# Shaping a minibinder for a Marinobacter STAS-like protein

The target is a STAS-like domain-containing protein from Marinobacter, or possibly one domain of it.

Target sequence: MNTEKYTINGCSLASRSAAVSEREKLASAISRGSVIIYDLSSVVSVSSSYADELFGVLVMQFGLDKVLDSLKVVGANKGVLRVIAEAMKERTTVNAA

Starting minibinder, 63 residues: SVDEFFDEIEKMSLEEQIKKLKEIIESFPKGKEKKEFLLKILKRFPKNPELIEELIIYLFFEQ

The two are predicted to dock like this:
């Protein structure tokens, strides 16, 4: 099991195309069985659409428990954490059943 | 046992479940054991959206 570290370079995350690019990196690492440390210390704000495209879709693809086991978010401020958690929760409730 | 403990929590209201689990999570030694315990909670209580959101915050970002 390998640990991989990635850092988001940007303070205002709103571009869906950028979110897709980041998601593809994380999905590839999760598929390899890596544990990811994802550093968001530079991030000031994230849009709901960015959070959904990156984190929400990962939850849809892998399931919440796999994402939480494989991915550690570090350095995120409280507002960013809340937006991300809401996106992941929304995709979890869609997959319940 | 852990299963008997979760059975008792499952009988509580949603608000009481969240409060009790937060108290236990705060008392747990941080690290892999805490993460594994929180994942068990998520698997045991998959239909409580408010609980899921709070556990995501604890699991994902507090550790």
């Amino acid at each position: 099991m390998n640990t991989e570290k990635y850092t988001i370079n940007g303070c205002s995350l709103a571009s869906r195309s950028a979110a897709v690019s980041e998601r593809e990196k994380l999905a590839s690492a999760i598929s390899r069985g890596s544990v990811i440390i994802y550093d968001l210390s530079s991030v000031v704000s994230v849009s709901s659409s960015y959070a959904d495209e990156l984190f929400g879709v990962l939850v849809m693809q892998f399931g919440l428990d796999k994402v939480l086991d494989s991915l550690k978010v570090v350095g995120a401020n409280k507002g960013v954490l809340r937006v991300i958690a809401e996106a992941m929760k929304e995709r979890t409730t869609v997959n319940a059943a | 046992s852990v299963d008997e403990f979760f059975d008792e929590i499952e009988k509580m209201s949603l608000e009481e479940q969240i409060k009790k689990l937060k108290e236990i999570i705060e008392s747990f030694p941080k690290g892999k054991e805490k993460k594994e315990f929180l994942l068990k909670i998520l698997k045991r209580f998959p239909k409580n959206p408010e609980l899921i959101e709070e556990l995501i915050i604890y699991l994902f970002f507090e550790q």

The target site spans helical residues within L64–D69 and L81–T92, plus the strand residues L71, K72 and V73. It mixes hydrophobic side chains with charges of both signs.

All structures and binding outcomes here are computed, and none has been checked by experiment. Each mutant is built from and compared with the baseline, the best design so far.

## 1. F61W

Is the F61W mutant better, worse or the same as the baseline for binding the target? It is predicted to be about the same. Tryptophan enlarges an aromatic side chain in binder helix 4, but neither this mutant nor the starting design has a reliable position on the target. F61 stays.

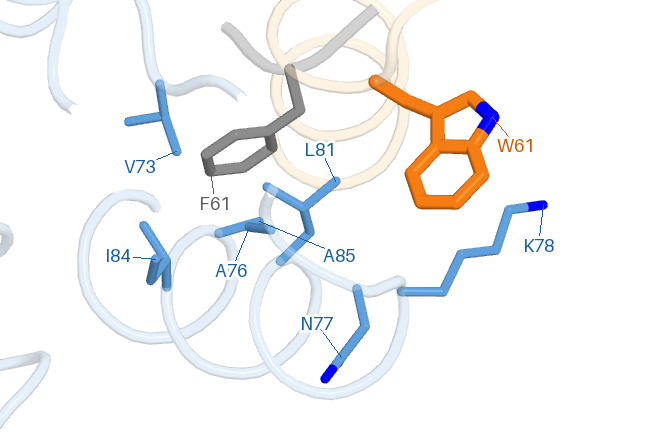
F61W is shown with the old side chain in gray, the new in orange, and target residues including V73, L81 and I84 in blue. Each close-up shows one of several predicted models, with close polar atoms joined by dashes; the text goes by what most predictions agree on, which may be fewer bonds.

## 2. K35L and E54K

Is the K35L, E54K mutant predicted to bind more strongly? No, it appears to bind more weakly. Binder helix 3 loses a positive charge, and a negative charge in helix 4 turns positive. With no dependable pose, contacts cannot explain the decline. Both mutations are dropped.

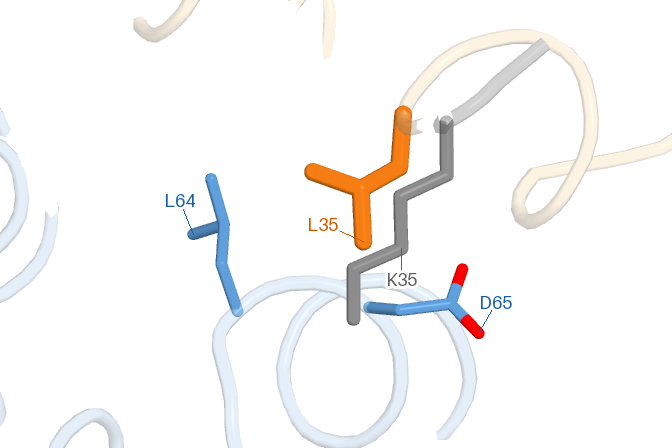
K35L appears with target L64 and D65, the old binder overlaid on the new pose.

## 3. K43F, F60Y and F61W

True or false: K43F, F60Y and F61W together would boost affinity. False; predicted affinity goes down. The binder gains a ring in helix 3 and two larger aromatic side chains in helix 4. Its placement remains uncertain, no single mutation can be blamed, and none is kept.

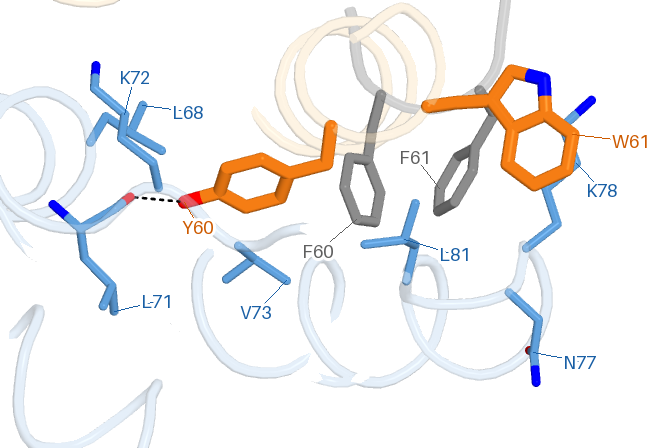
F60Y and F61W appear with target L68, V73 and L81, the old binder overlaid on the new pose.

## 4. L59F

How would L59F change the binder's engagement with the target? It leaves predicted engagement roughly unchanged. Exchanging a branched side chain for a ring in helix 4 does not settle the pose, so L59 stays.

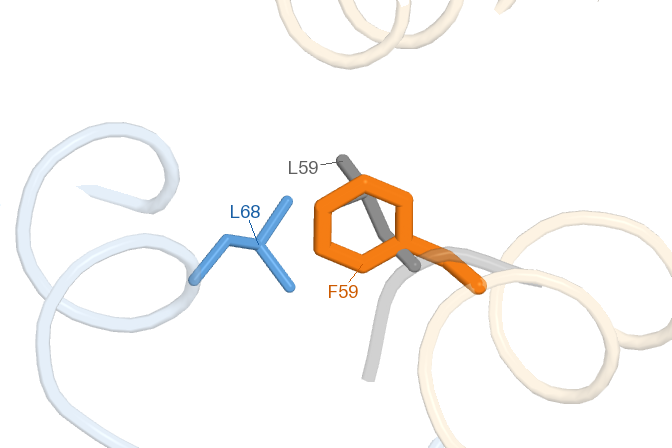
L59F is shown with target L68.

## 5. E53R and I56Y

Do E53R and I56Y compromise recognition of the target? Yes, modelled recognition suffers. Helix 4 receives a charge reversal and a bulky ring, but the pose is too uncertain to suggest which matters. Both are discarded.

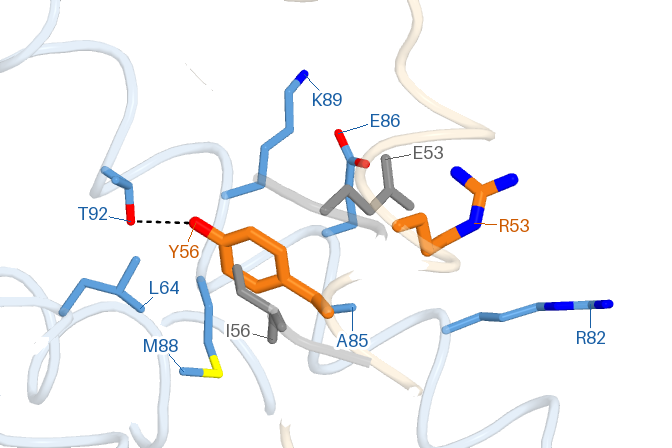
I56Y and E53R are shown with target A85, E86, M88 and K89.

## 6. I52M

Does I52M make binding better, worse or the same? The prediction is about the same. Methionine keeps this helix 4 position hydrophobic while adding flexibility, and the binder still lacks a defined placement. The starting design remains the baseline.

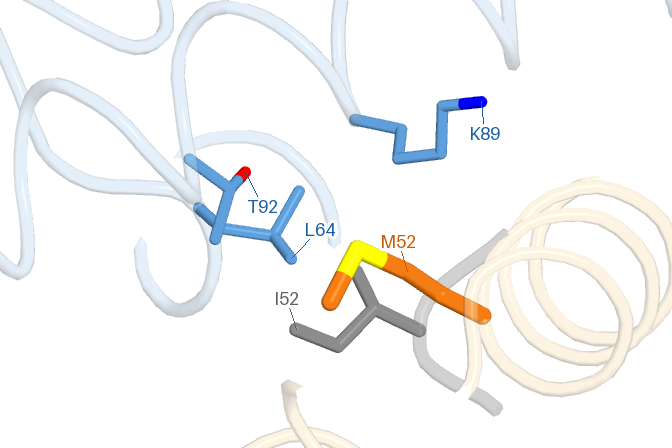
I52M is shown with target L64, K89 and T92.

## 7. I56S

Is the I56S mutant predicted to bind more strongly? No, it appears weaker. Small, polar serine removes hydrophobic surface from helix 4, a plausible cost, although there are no trustworthy contacts to confirm it. I56 stays.

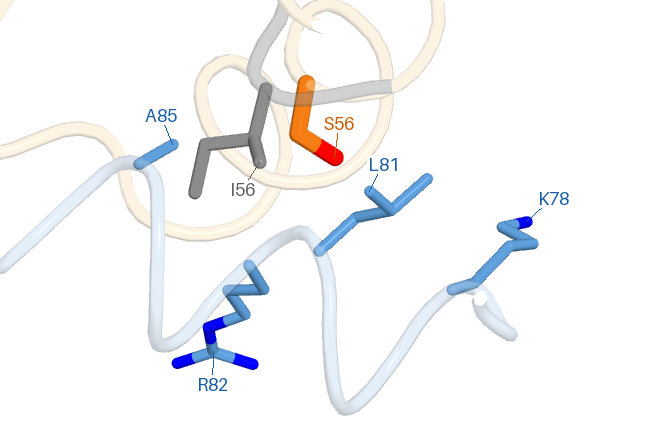
I56S appears with target L81, R82 and A85, the old binder overlaid on the new pose.

## 8. K35Y, K43Y and F60H

True or false: K35Y, K43Y and F60H would raise affinity. False; computed affinity falls. Two helix 3 lysines become tyrosines, and helix 4 takes a more polar ring. The pose stays unresolved, leaving the cause unclear, and all three are dropped.

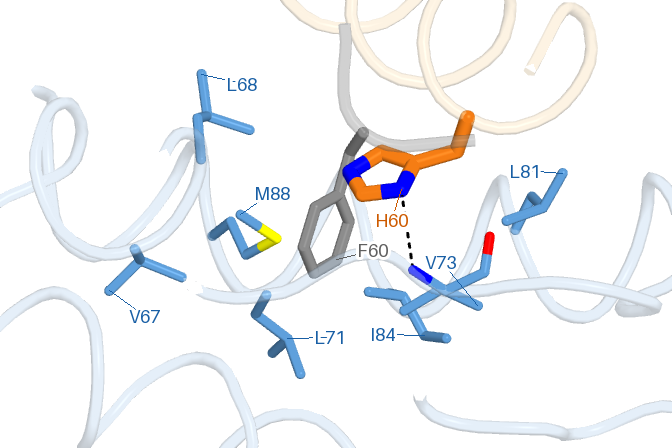
F60H is shown with target L68, L71, V73 and M88.

## 9. F60L

How would F60L change engagement? It strengthens predicted engagement. The previously uncertain binder now takes a defined position. Its L60, in helix 4, nestles against target L68, L71, V73 and M88, while its backbone hydrogen-bonds to that of V73.

Leucine probably fits this hydrophobic patch better than a flat ring does. That agrees with the tyrosine and histidine results, although those mutants carry other changes too. F60L enters the baseline.

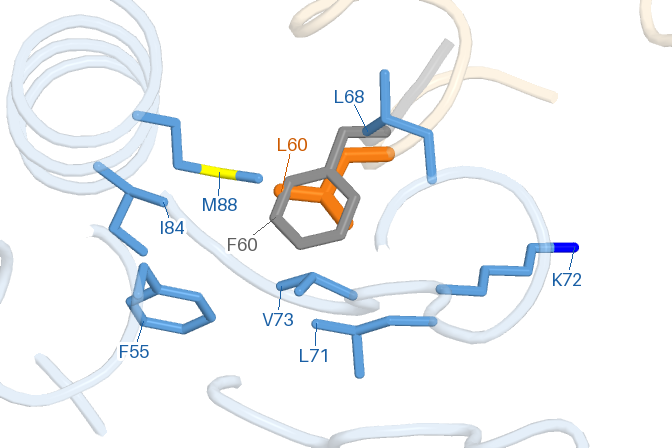
F60L is shown with target L68, L71, V73 and M88.

## 10. L39A

Does L39A compromise recognition? Yes, recognition is predicted to worsen. Binder L39, in helix 3, rests against target D69, and with alanine the pose becomes uncertain again. Leucine's bulk may help seat this helix, and L39 is retained.

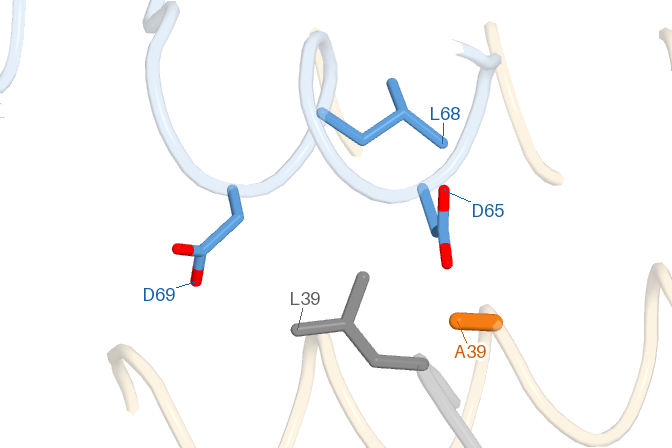
L39A is shown with target D65, L68 and D69.

## 11. I41V, E53V and F61T

Is the I41V, E53V, F61T mutant better, worse or the same for binding? It is predicted to be better. In helix 4, binder E53 forms a salt bridge with target K89 but lies near the like charge of E86. Valine gives up the bridge, removes that likely repulsion and packs against target R82, A85, E86 and K89.

Further along, binder F61 touches target V73, A76, L81 and I84, whereas threonine keeps only L81. Position 41, in helix 3, makes no consistent target contact either way.

The pose shifts: binder E50 and E54 gain salt bridges with target R82, and I57 leans on it. Binder L42, P49 and Q63 lose target L64, T93 and K72, respectively. Better charge matching may explain the gain, but no mutation is tested alone. All three carry forward.

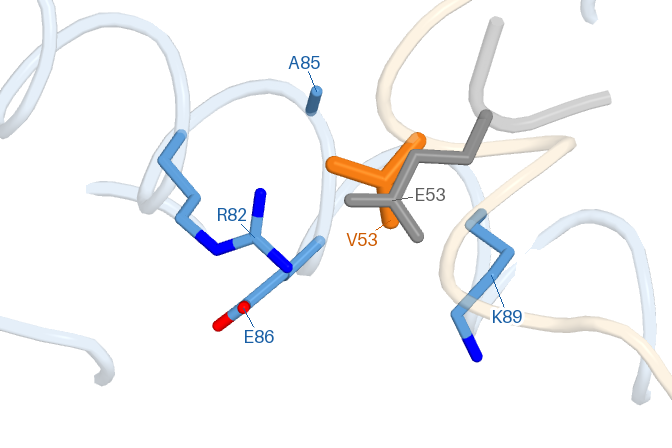
E53V is shown with target R82, A85, E86 and K89.

## 12. P49D, I52D and I56W

Is the P49D, I52D, I56W mutant predicted to bind more strongly? No, it appears to bind more weakly. All three original helix 4 residues touch target K89. Both aspartates now form salt bridges with it, and tryptophan adds target T92 to isoleucine's contacts with L64, A85, M88 and K89.

Binder I57 and L60 gain target K78 and I84, respectively, but V53 loses E86 and K89. Crowding, or the cost of stripping water from the new charges, may outweigh the gains. None is kept.

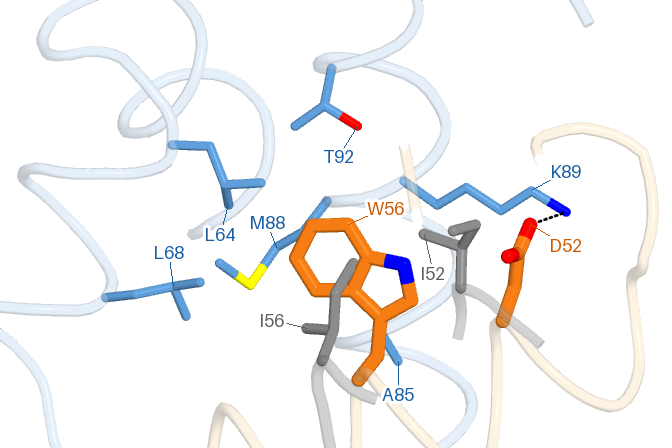
I56W and I52D are shown with target A85, M88, K89 and T92.

## 13. L59V

True or false: L59V would boost affinity. True, predicted affinity rises greatly. Like leucine, valine at this helix 4 position touches target L68, but its backbone also hydrogen-bonds to target K72. Binder K35 gains packing against target L64 and a salt bridge with D65, while binder V53 loses K89 and L60 loses L68.

The shorter side chain may let the binder settle more favorably, consistent with the lack of benefit from phenylalanine in the starting design. L59V joins the baseline.

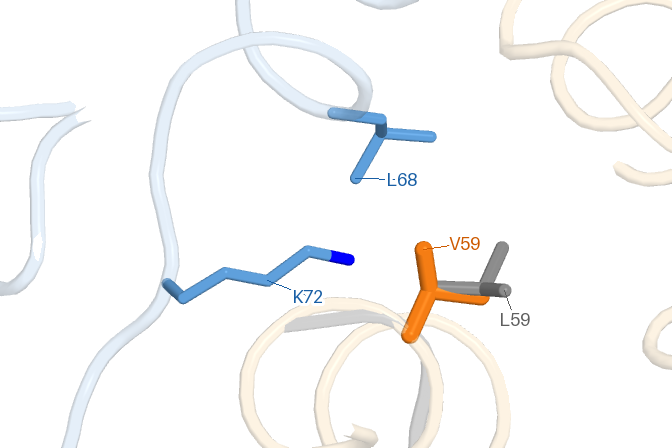
L59V is shown with target L68 and K72.

## 14. L42M and E62S

How would L42M and E62S change engagement? They strengthen it in the model. In helix 3, binder position 42 trades target T93 for T92, and binder V53 regains target K89. Loop position 62 only grazes target K72, before and after. Flexible methionine may suit this edge of the site, but its effect cannot be separated from serine's. Both are kept.

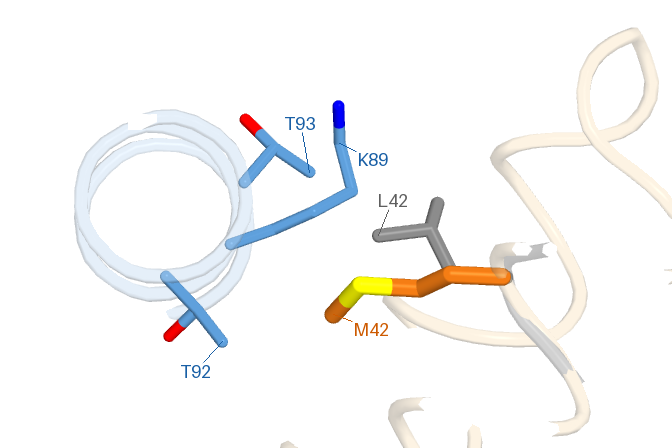
L42M is shown with target K89, T92 and T93.

## 15. K35R and L39M

Do K35R and L39M compromise recognition? No, predicted recognition is essentially unaffected. In helix 3, binder K35 touches target L64 and pairs with D65. Arginine leaves L64, reaches L68, forms salt bridges with D65 and D69, and hydrogen-bonds to the D65 backbone. Binder position 39 goes from brushing target T92 to resting on L64.

Binder M42 also gains target L64, and L60 gains L68 and L71. However, binder G31 loses its hydrogen bond to target D69, and I56 loses M88. These trades may cancel, and the baseline stands.

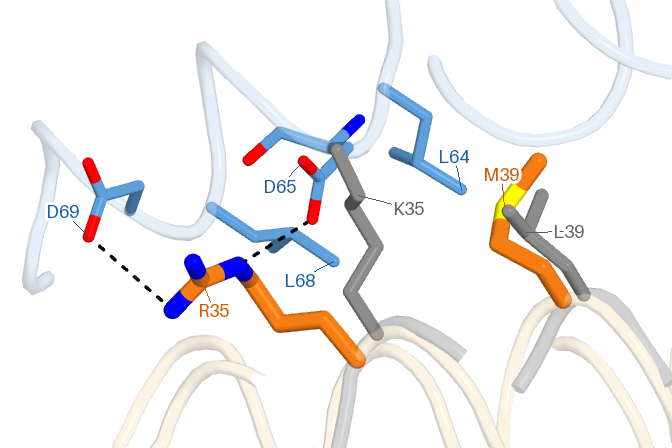
K35R and L39M appear with target L64, D65, L68 and D69, the old binder overlaid on the new pose.

## 16. I52F, I57R and Q63E

Do I52F, I57R and Q63E make binding better, worse or the same? Predicted binding is worse. In helix 4, phenylalanine keeps target K89 and adds T92, while arginine keeps target L81 but loses R82, perhaps through charge repulsion. In the loop, glutamate only skims target K72, which glutamine lies against. The individual effects are unresolved, and all three are dropped.

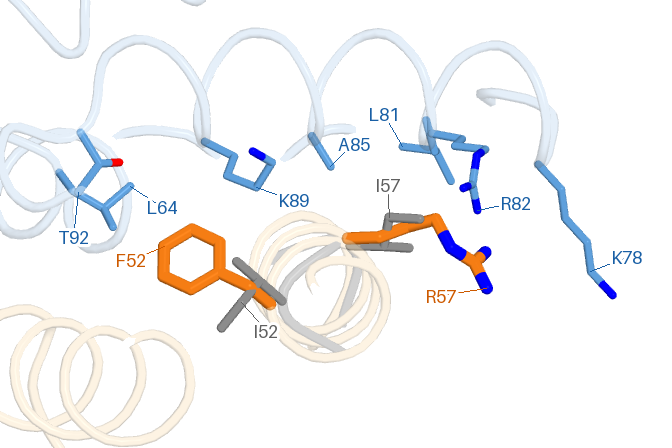
I57R and I52F are shown with target L81, R82, K89 and T92.

## 17. K35R

Is the K35R mutant predicted to bind more strongly? No, it appears comparable. Arginine again leaves target L64, bridges D65 and D69, and brings the same gains and losses elsewhere as in mutant 15. Those rearrangements therefore do not require L39M, and the extra salt bridge offers no evident net benefit. K35 stays.

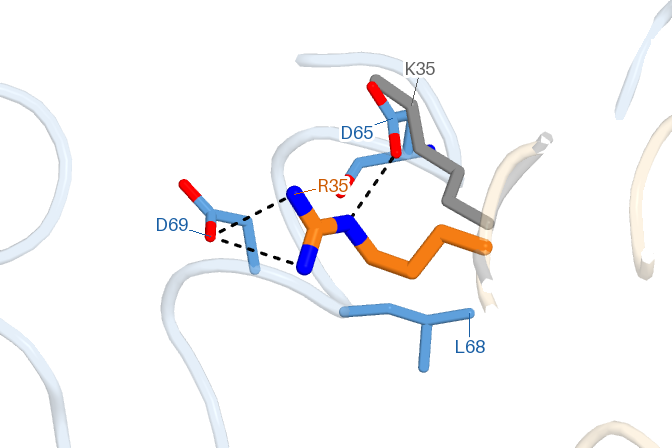
K35R appears with target D65, L68 and D69, the old binder overlaid on the new pose.

## What this target wants from a binder

The best design is mutant 14, predicted to bind far better than the start and with a confidently modelled interface. It carries I41V, L42M, E53V, L59V, F60L, F61T and E62S.

Final sequence: SVDEFFDEIEKMSLEEQIKKLKEIIESFPKGKEKKEFLLKVMKRFPKNPELIVELIIYVLTSQ

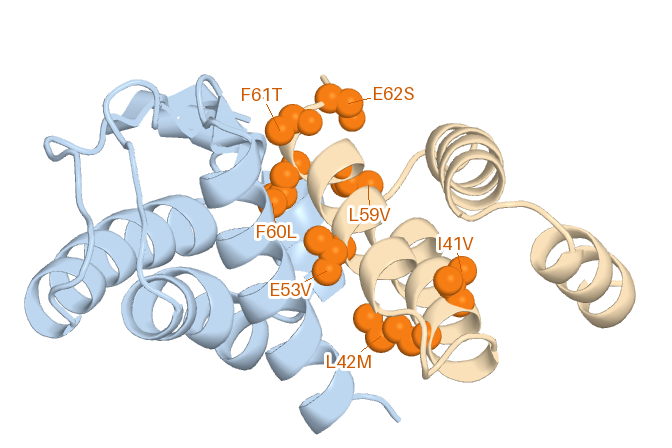
The final complex shows the target in pale blue and the binder in pale orange, with side chains that differ from the start as orange spheres.

The predictions favor modest aliphatic side chains along binder helix 4. The clearest cases are V59, against target L68, and L60, against M88, whose backbones hydrogen-bond to target K72 and V73, respectively. Binder I52, V53, I56, I57 and T61 cover the target helix from L81 to K89.

Around this core, the favored design pairs acidic E54 with target R82 and basic K35 with target D65. Binder G31 hydrogen-bonds to target D69, M42 meets T92, and Q63 meets K72.

The predictions argue against shrinking binder L39 to alanine or I56 to serine, and against a ring at position 60. More tentatively, since the mutations come in groups, they disfavor large aromatics at 56, arginine at 57 and charged residues at 52 or 53. Added bulk or salt bridges alone are no assurance of better predicted binding.